# A minibinder against a family 2 glycosyl transferase

Our target was a family 2 glycosyl transferase from Sphingobacteriaceae.

Target sequence: MNKQNPLISCICITRERPLFLQRTIACFMRQEYQNRELVISYPDNDLPTKNLLDHMEKIFANKFLRIERPVFETLGMARNKAIELAKGEFICIWDDDDFHNSHRLSHQYNVIKDGPFKASILANVLIYDAEGKETYYSCQRGWEGSLLCEKEILLKKKYLDSNKNEWNALLFFLSSGNVLYYITEMPHLYVYVYHSDNTMASSLFEHFLLQSIPIEENDNKSIQKSISLDQYLKTDL

Starting minibinder: MIKITKITVDEEKKLVRVDVDVKGFSDDDAKLAALPVVLRLTEENPDYEEFLSYSRSEDGDTVSLVFRKA

The two are predicted to dock like this:
Amino acid sequence: MNKQNPLISCICITRERPLFLQRTIACFMRQEYQNRELVISYPDNDLPTKNLLDHMEKIFANKFLRIERPVFETLGMARNKAIELAKGEFICIWDDDDFHNSHRLSHQYNVIKDGPFKASILANVLIYDAEGKETYYSCQRGWEGSLLCEKEILLKKKYLDSNKNEWNALLFFLSSGNVLYYITEMPHLYVYVYHSDNTMASSLFEHFLLQSIPIEENDNKSIQKSISLDQYLKTDL
Amino acid sequence: MIKITKITVDEEKKLVRVDVDVKGFSDDDAKLAALPVVLRLTEENPDYEEFLSYSRSEDGDTVSLVFRKA
């Protein structure tokens, strides 16, 4: 029954990236999983994002929650506060600069539905190198930006007050508690888009790429088309 | 890709209605396509002081975007 599908709150922490935000909103709107909301946290001085969201609210109904945050707030604290305000029974991380396949929510929830696991994470993702215009099948690890987790767990064990590695204690807690389901061999659910403004250092990114496999060129072209920003307004929103 | 088909100005009420062809679009796709149009119109037309509303025609072929003008 559709009543059995709990509300999932997608948590998007963004700053001064309205072009990327338009794509991640489109990814959210296209999800197969119907009972969803998007929580968008942005700094209180981020006028381009505010303008985008003011217009968006007049076009879209009731699936969005806006949070204006202090400029100095770290990524980890911004996530924690957004999770506290989210209405969903489940939380899904929804990074503003990545691409989320239309089946991501339904698949990540379905693998834990009615079972012993409380969270799911992708063990493989697609990695797009925007500079090189190449897509890779990632190495196997817990890709932290792909976390879907019961809200109640995240209210008890929070992200660290940090801009980097904010997930470390949380992911360790979930793994050691045997409540985290790792989804392997479905990398298409999530495209990690590497660009100059990512938090990840370029040396670490290159290290991951050395352990990853380039995908077929036809599939690479399909990914490039799917993640293209050409349809969205650049800057000065 | 998305095409403006008509612009109607009501000088008495200070309103502009911009009609956009969305034939064949799902409701979600029509909304997603309309958002960048609204942003571009407000950027390109300073006298469009406020975006007021989005609506889709009964036959589904047209989205109407209404603005208050100076």

Every structure and binding outcome you will meet here was computed, and nothing was measured.

## Helix 1 and strand 3

The first mutant carried Val38→Tyr in the binder's helix 1, and predicted binding was greatly reduced. Valine had rested against His55 of the target, and with tyrosine in its place the binder could no longer be positioned reliably. Picture a large aromatic ring replacing a compact side chain: there may simply have been no room. The starting design remained the template, by which I mean the best design so far, the one each mutant was made from and compared with.

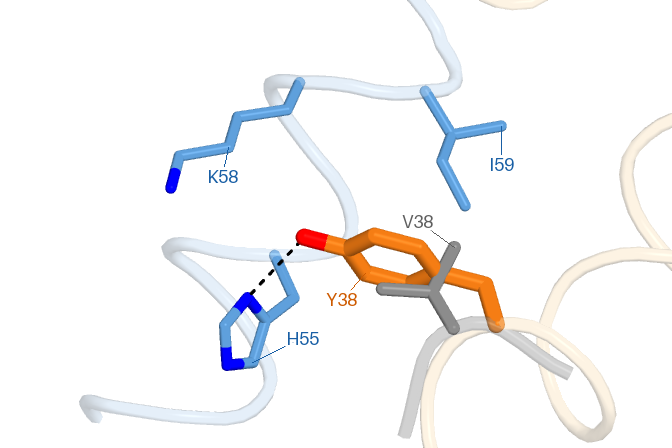
Val38→Tyr, with the old side chain in gray, the new one in orange, and target residues His55, Lys58 and Ile59 in blue. Throughout, dashed lines are the polar contacts of just the one model drawn; a bond that most other predictions lack is treated as absent in the text.

Over on strand 3, Glu50→Trp brought a large predicted loss. The glutamate had formed a salt bridge with the target's Lys58. Tryptophan has plenty of surface but no negative charge to offer a lysine, so the missing charge pair was a likely cause. The modelled complex was too uncertain to show where the ring went.

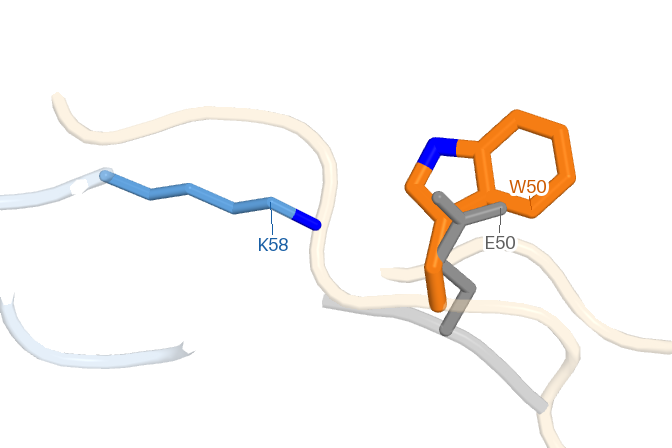
Glu50→Trp beside target Lys58, with the mutant laid onto the template's pose.

Next came Lys31→Leu/Leu32→Val/Pro36→Tyr/Tyr54→Trp, and predicted affinity was lower. In the template, Lys31 had lain against the target's Ile59 and Phe60, and Leu32 against its Ala26, Met29, Arg30 and Phe60. The binder's Tyr54 had reached target Ile59 from strand 3, while its Pro36 only grazed the surface. So this mutant reshaped much of a largely hydrophobic contact, shortening one side chain and enlarging others. No dependable arrangement emerged, and we cannot pin the loss on any one substitution.

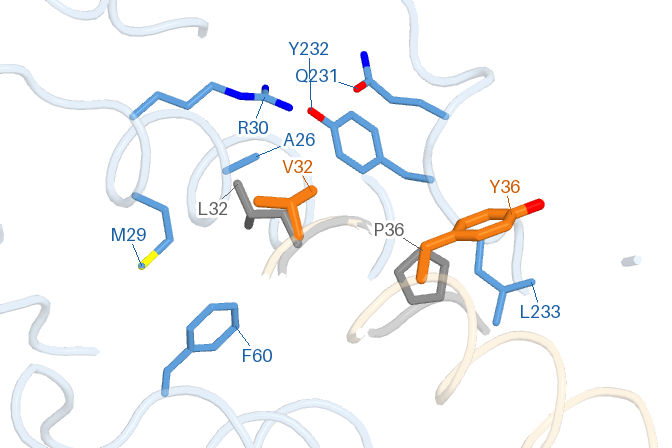
Leu32→Val and Pro36→Tyr among target Ala26, Met29, Arg30, Phe60, Gln231, Tyr232 and Leu233.

Asp29→Glu/Lys31→Arg/Arg40→Lys/Tyr54→Phe was predicted to impair binding. Notice that every charge was preserved, and so was the aromatic ring. Beforehand, the binder's Asp29 had made a salt bridge with target Arg30, its Lys31 and Tyr54 had both met target Ile59, and its Arg40 had brushed target Leu233. Afterwards its placement was doubtful. Side-chain length or hydrogen-bonding geometry perhaps mattered at one or more of these positions.

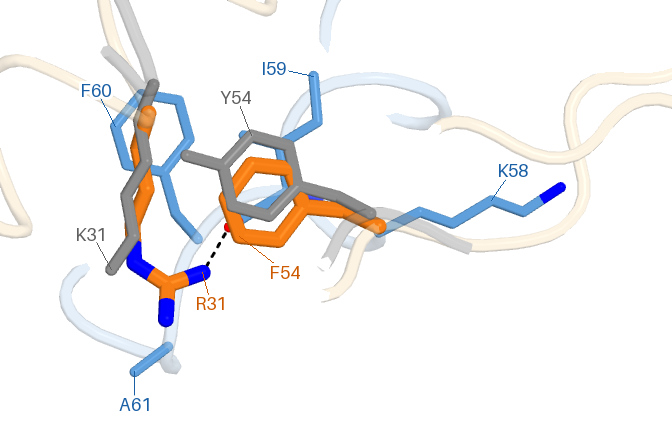
Lys31→Arg and Tyr54→Phe near target Lys58, Ile59, Phe60 and Ala61.

With Asp28→Leu/Leu32→Tyr/Pro36→Leu/Glu50→Trp, predicted binding was reduced. This time there were new contacts to read. Where the binder's Asp28 had hardly reached target Met29, leucine covered the target's Met29, Arg30 and Phe60. The binder's Tyr32 hydrogen-bonded to the backbone of target Gln22 and lay against target Met56, Phe60 and Tyr232, while its Leu36 met target Leu233.

Now look at the costs. The binder's Trp50 found no lasting partner to replace the salt bridge, and its Leu39 came away from target Leu52. Since Glu50→Trp had been damaging alone, it was a reasonable suspect, though the other substitutions were not tested separately.

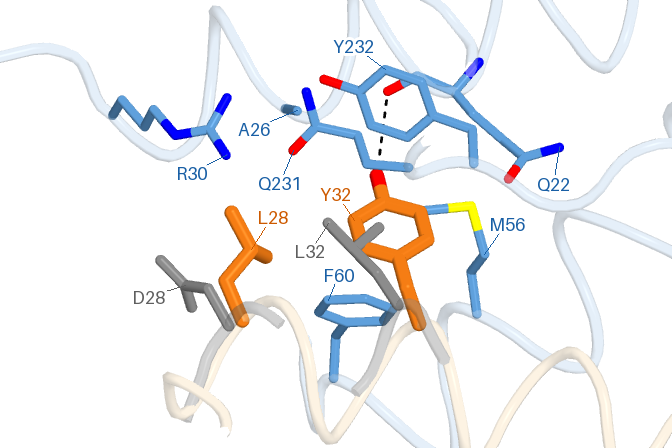
Leu32→Tyr and Asp28→Leu near target Gln22, Arg30, Met56, Phe60 and Tyr232, with the old binder laid onto the new pose.

## Along the target's Leu52 to Phe60

Leu35→Tyr, in the middle of helix 1, lowered predicted affinity. Leucine had nestled against the target's Leu52, His55 and Ile59. Tyrosine kept Leu52, reached Met56 and Tyr232 on the target, and hydrogen-bonded to the backbone of its Gln22, but gave up His55 and Ile59. My reading is that the leucine's fit along this target helix was worth more than the new hydrogen bond.

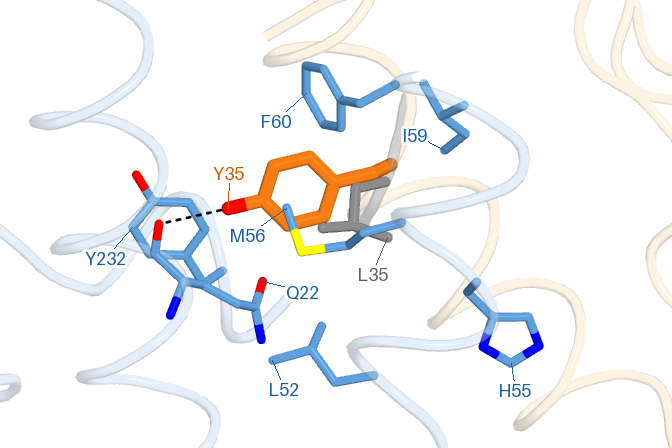
Leu35→Tyr amid target Gln22, Leu52, His55, Met56, Ile59, Phe60 and Tyr232.

For Lys31→Ile/Leu32→Met/Leu39→Ile/Phe51→Lys, the predicted loss was large. The prediction gave no trustworthy complex, so we have only the old contacts. The binder's Lys31 and Leu32 had shared target Phe60, and its Leu39 had touched target Leu52, His55, Leu233 and Leu237. On strand 3, Phe51 had covered the target's His55, Lys58 and Ile59, with a backbone hydrogen bond to Lys58. Trading that ring for a positive charge beside a target lysine could well have hurt, although the helix substitutions may have contributed too.

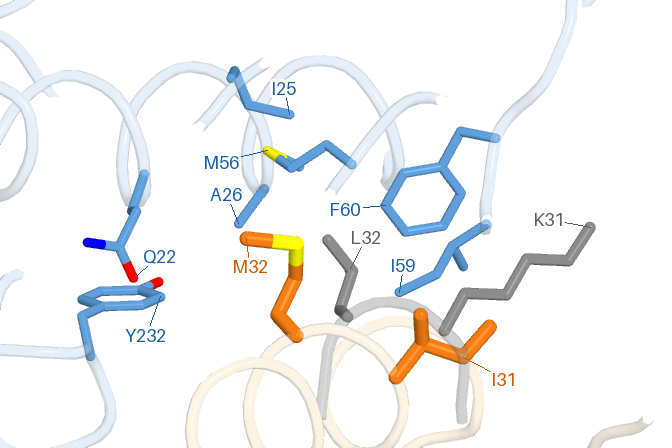
Leu32→Met and Lys31→Ile with target residues including Ala26, Met56, Ile59 and Phe60.

Glu50→Met, on strand 3, reduced predicted binding. Methionine is flexible and roughly as long as glutamate, but cannot form a salt bridge with target Lys58, and again the binder's position became uncertain. The loss was smaller than with tryptophan alone. Still, a slender neutral side chain had now fallen short as well as a bulky one, which suggested that the charge mattered.

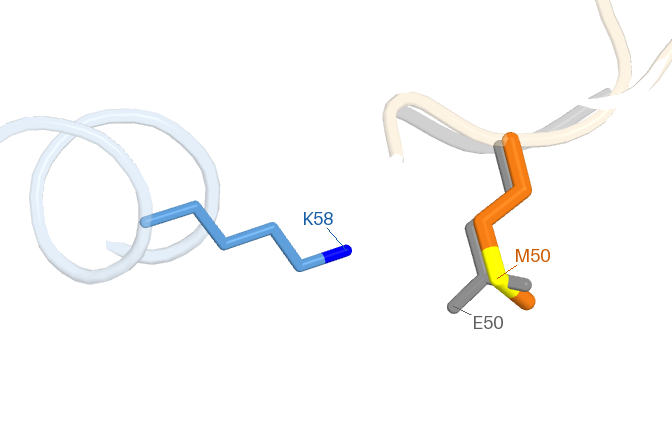
Glu50→Met next to target Lys58.

Back on helix 1, Val38→Leu left predicted affinity far lower. Leucine is hydrophobic like valine and only one carbon larger, yet no reliable binding arrangement survived. Taken with the tyrosine result, that pointed to a tight limit on size or shape where valine met target His55.

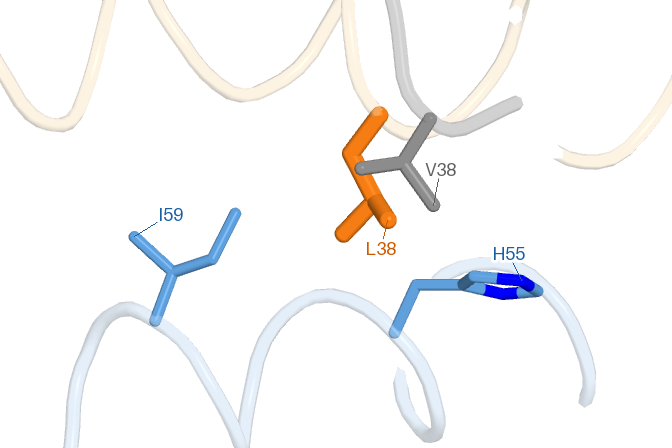
Val38→Leu facing target His55 and Ile59.

The substitution Leu35→Gln gave a predicted loss. Glutamine still lay against the target's Leu52 and Ile59, but exchanged His55 for Met56, and the binder's Leu39 lost touch with target Leu52. An amide surrounded by greasy side chains gives up water and gets little back. Both replacements at position 35 had introduced a polar group and dropped the His55 contact, and either feature could explain the preference for leucine. The template was still the starting design.

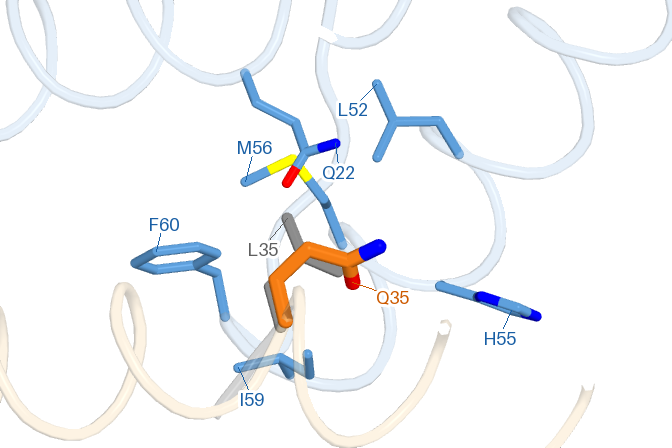
Leu35→Gln among target Gln22, Leu52, His55, Met56, Ile59 and Phe60.

## Facing the target's C-terminal stretch

Pro36→Ala, in helix 1, greatly improved predicted binding. You would hardly guess it from the side chain itself: proline had skimmed the target's Gln22, Gln231 and Leu233, and alanine just as lightly skimmed Gln22, Gln231 and Tyr232. The gains appeared elsewhere. The binder's Ile4 formed a backbone-to-backbone hydrogen bond with target Asp236, its Asp28 settled onto target Met29, and its Ala34 onto target Ile59.

Why might that be? Proline lacks the backbone NH that a helix uses for hydrogen bonding, whereas alanine suits a helix very well. A more regular helix plausibly let the whole binder seat itself better. This mutant became the template.

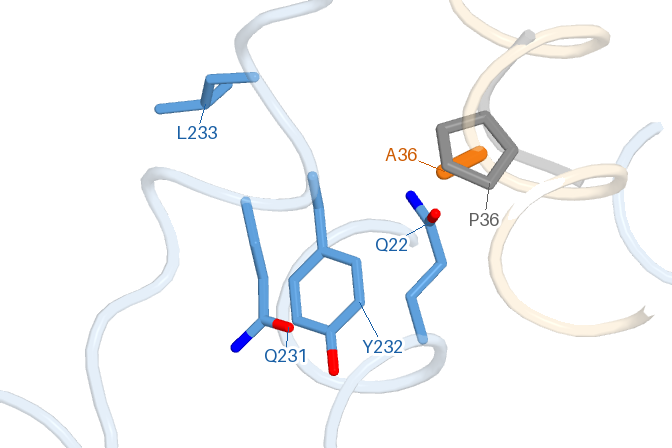
Pro36→Ala opposite target Gln22, Gln231, Tyr232 and Leu233.

At the same position, Ala36→Arg was predicted to impair binding. Arginine made fuller contact than alanine, lying along the target's Gln231 and Tyr232 and hydrogen-bonding to the Gln231 backbone. The binder's Arg40 also picked up target Leu237. Those contacts did not explain the loss, though confining a long, charged side chain may have carried a cost. Alanine stayed.

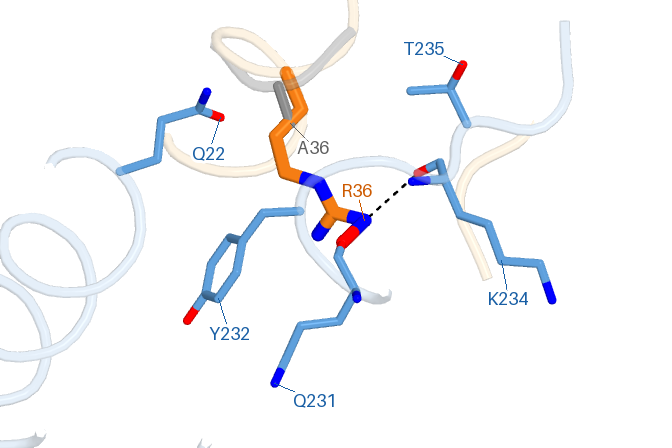
Ala36→Arg with target Gln22, Gln231, Tyr232, Lys234 and Thr235.

## The binder's loops and the face of helix 1

With Asp47→Glu, in a binder loop, predicted binding was essentially unchanged. Neither residue held a steady contact with the target, so a similar acid presumably made little difference. The binder's Met1 did gain a contact with target Asp236, but the substitution was not carried forward.

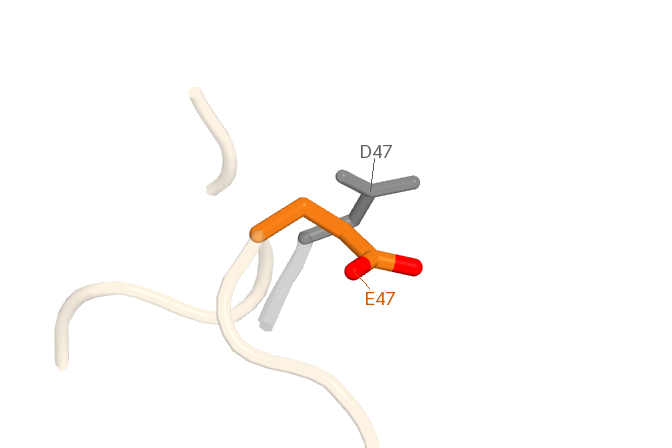
Asp47→Glu, with no target residue close enough to be drawn.

Leu32→Phe, on helix 1, left predicted affinity about where it was. The ring kept leucine's contacts with the target's Ala26, Met29 and Phe60, and added Met56 and Tyr232. Elsewhere there was a trade. Among other shifts, the binder's Leu35 gained target Gln22 and Leu52, while its Ile4 lost the backbone bond to target Asp236 and its Asp28 left target Met29. The pocket apparently had room for a ring, but gains and losses may have cancelled, and the template kept leucine.

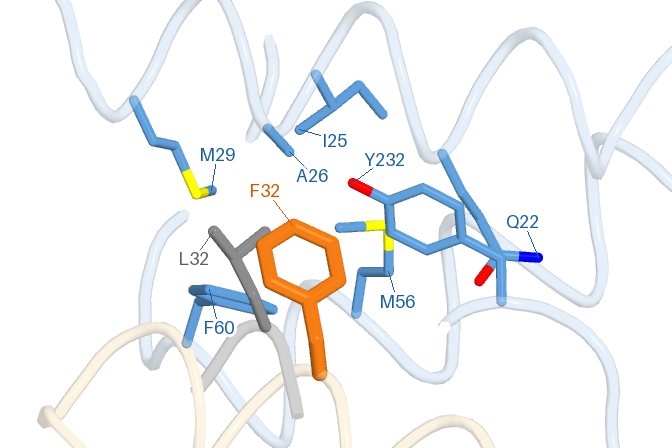
Leu32→Phe among target residues including Ala26, Met29, Met56, Phe60 and Tyr232.

At the binder's N terminus, Met1→Ser made no appreciable difference to predicted binding. Methionine had had no consistent partner, whereas serine hydrogen-bonded to target Asp236. A bond between two chain ends probably competes with water and adds little. The template stayed as it was.

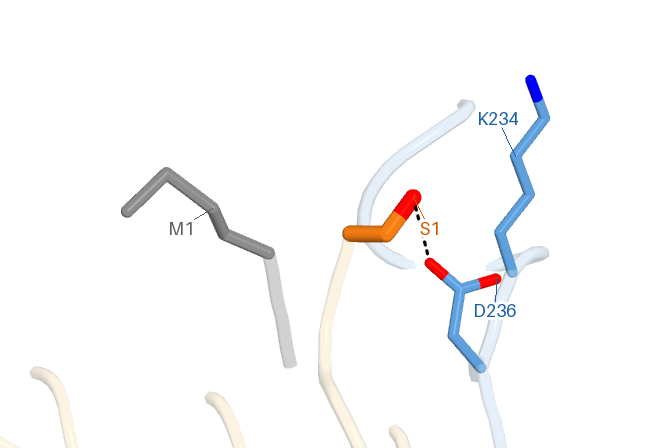
Met1→Ser near target Lys234 and Asp236.

Then came Val38→Ile in helix 1, and predicted binding was sharply reduced. Isoleucine kept target His55 and also reached target Ile59. But watch the neighbours: the binder's Ala34 lost that same Ile59, and its Phe51 lost His55. The extra carbon seems to have wedged them away. Tyrosine, leucine and isoleucine are all bigger than valine, and each had brought a large predicted loss.

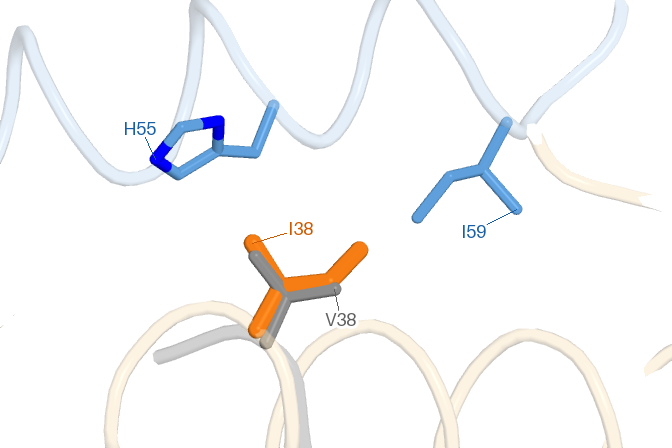
Val38→Ile against target His55 and Ile59.

Met1→Ser/Leu39→Gln/Glu43→Lys/Val66→Arg produced a predicted gain. On helix 1, Gln39 kept the contacts that leucine had made with the target's Gln22 and Leu52, and added a hydrogen bond to its His55. The binder's Leu35 regained target Leu52, and its Thr42 came to rest on His55. Its Ser1 only grazed target Asp236, and neither position 43 in helix 1 nor position 66 in strand 4 engaged the target steadily, before or after.

Gln39 is a tempting explanation, because here an amide found a polar partner, as it had not at position 35. But only Met1→Ser had been tried alone, with no clear effect, so the credit belongs to the set. This mutant became the template.

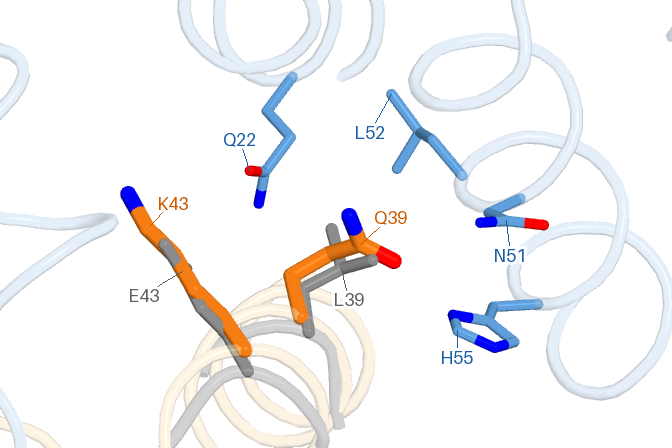
Leu39→Gln and Glu43→Lys with target Gln22, Asn51, Leu52 and His55.

## The interface as a whole

The best design overall carried Met1→Ser/Pro36→Ala/Leu39→Gln/Glu43→Lys/Val66→Arg. Its predicted affinity was far higher than that of the starting design, and its interface was modelled with confidence.

Final sequence: SIKITKITVDEEKKLVRVDVDVKGFSDDDAKLAALAVVQRLTKENPDYEEFLSYSRSEDGDTVSLRFRKA

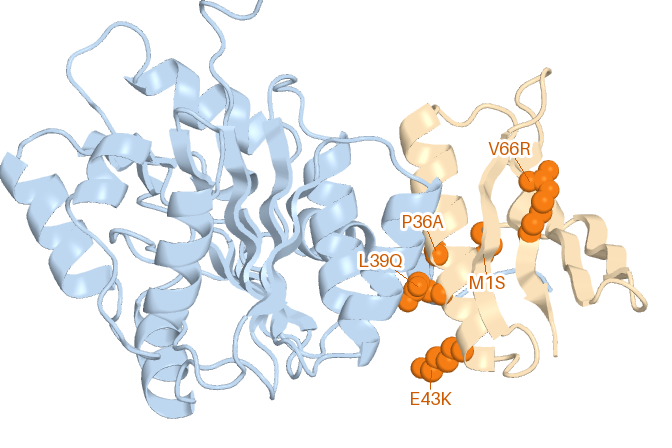
The whole final complex, with the target in pale blue, the binder in pale orange, and side chains that differ from the start as orange spheres.

So what did this target want from a binder? The predictions favored a hydrophobic core over the target's Leu52, Met56, Ile59 and Phe60. On the binder, that meant leucine at 35, leucine or phenylalanine at 32, and a compact valine at 38 against target His55. The binder's Lys31, Phe51 and Tyr54 completed that surface, though they were only ever changed in groups.

Around the core, the predictions favored polar groups with partners: binder Glu50 with target Lys58 and, on less direct evidence, binder Asp29 with target Arg30 and binder Gln39 with target His55. They strongly preferred a small, helix-friendly alanine to proline at 36, and in the final model the binder's Ile2, Ile4 and Arg40 held the target's C-terminal tail through hydrogen bonds.

What they suggested avoiding was anything larger than valine at 38, a neutral residue at 50, a polar group at 35, and proline or arginine at 36. And when a substitution adds a contact, ask what its neighbours had to give up.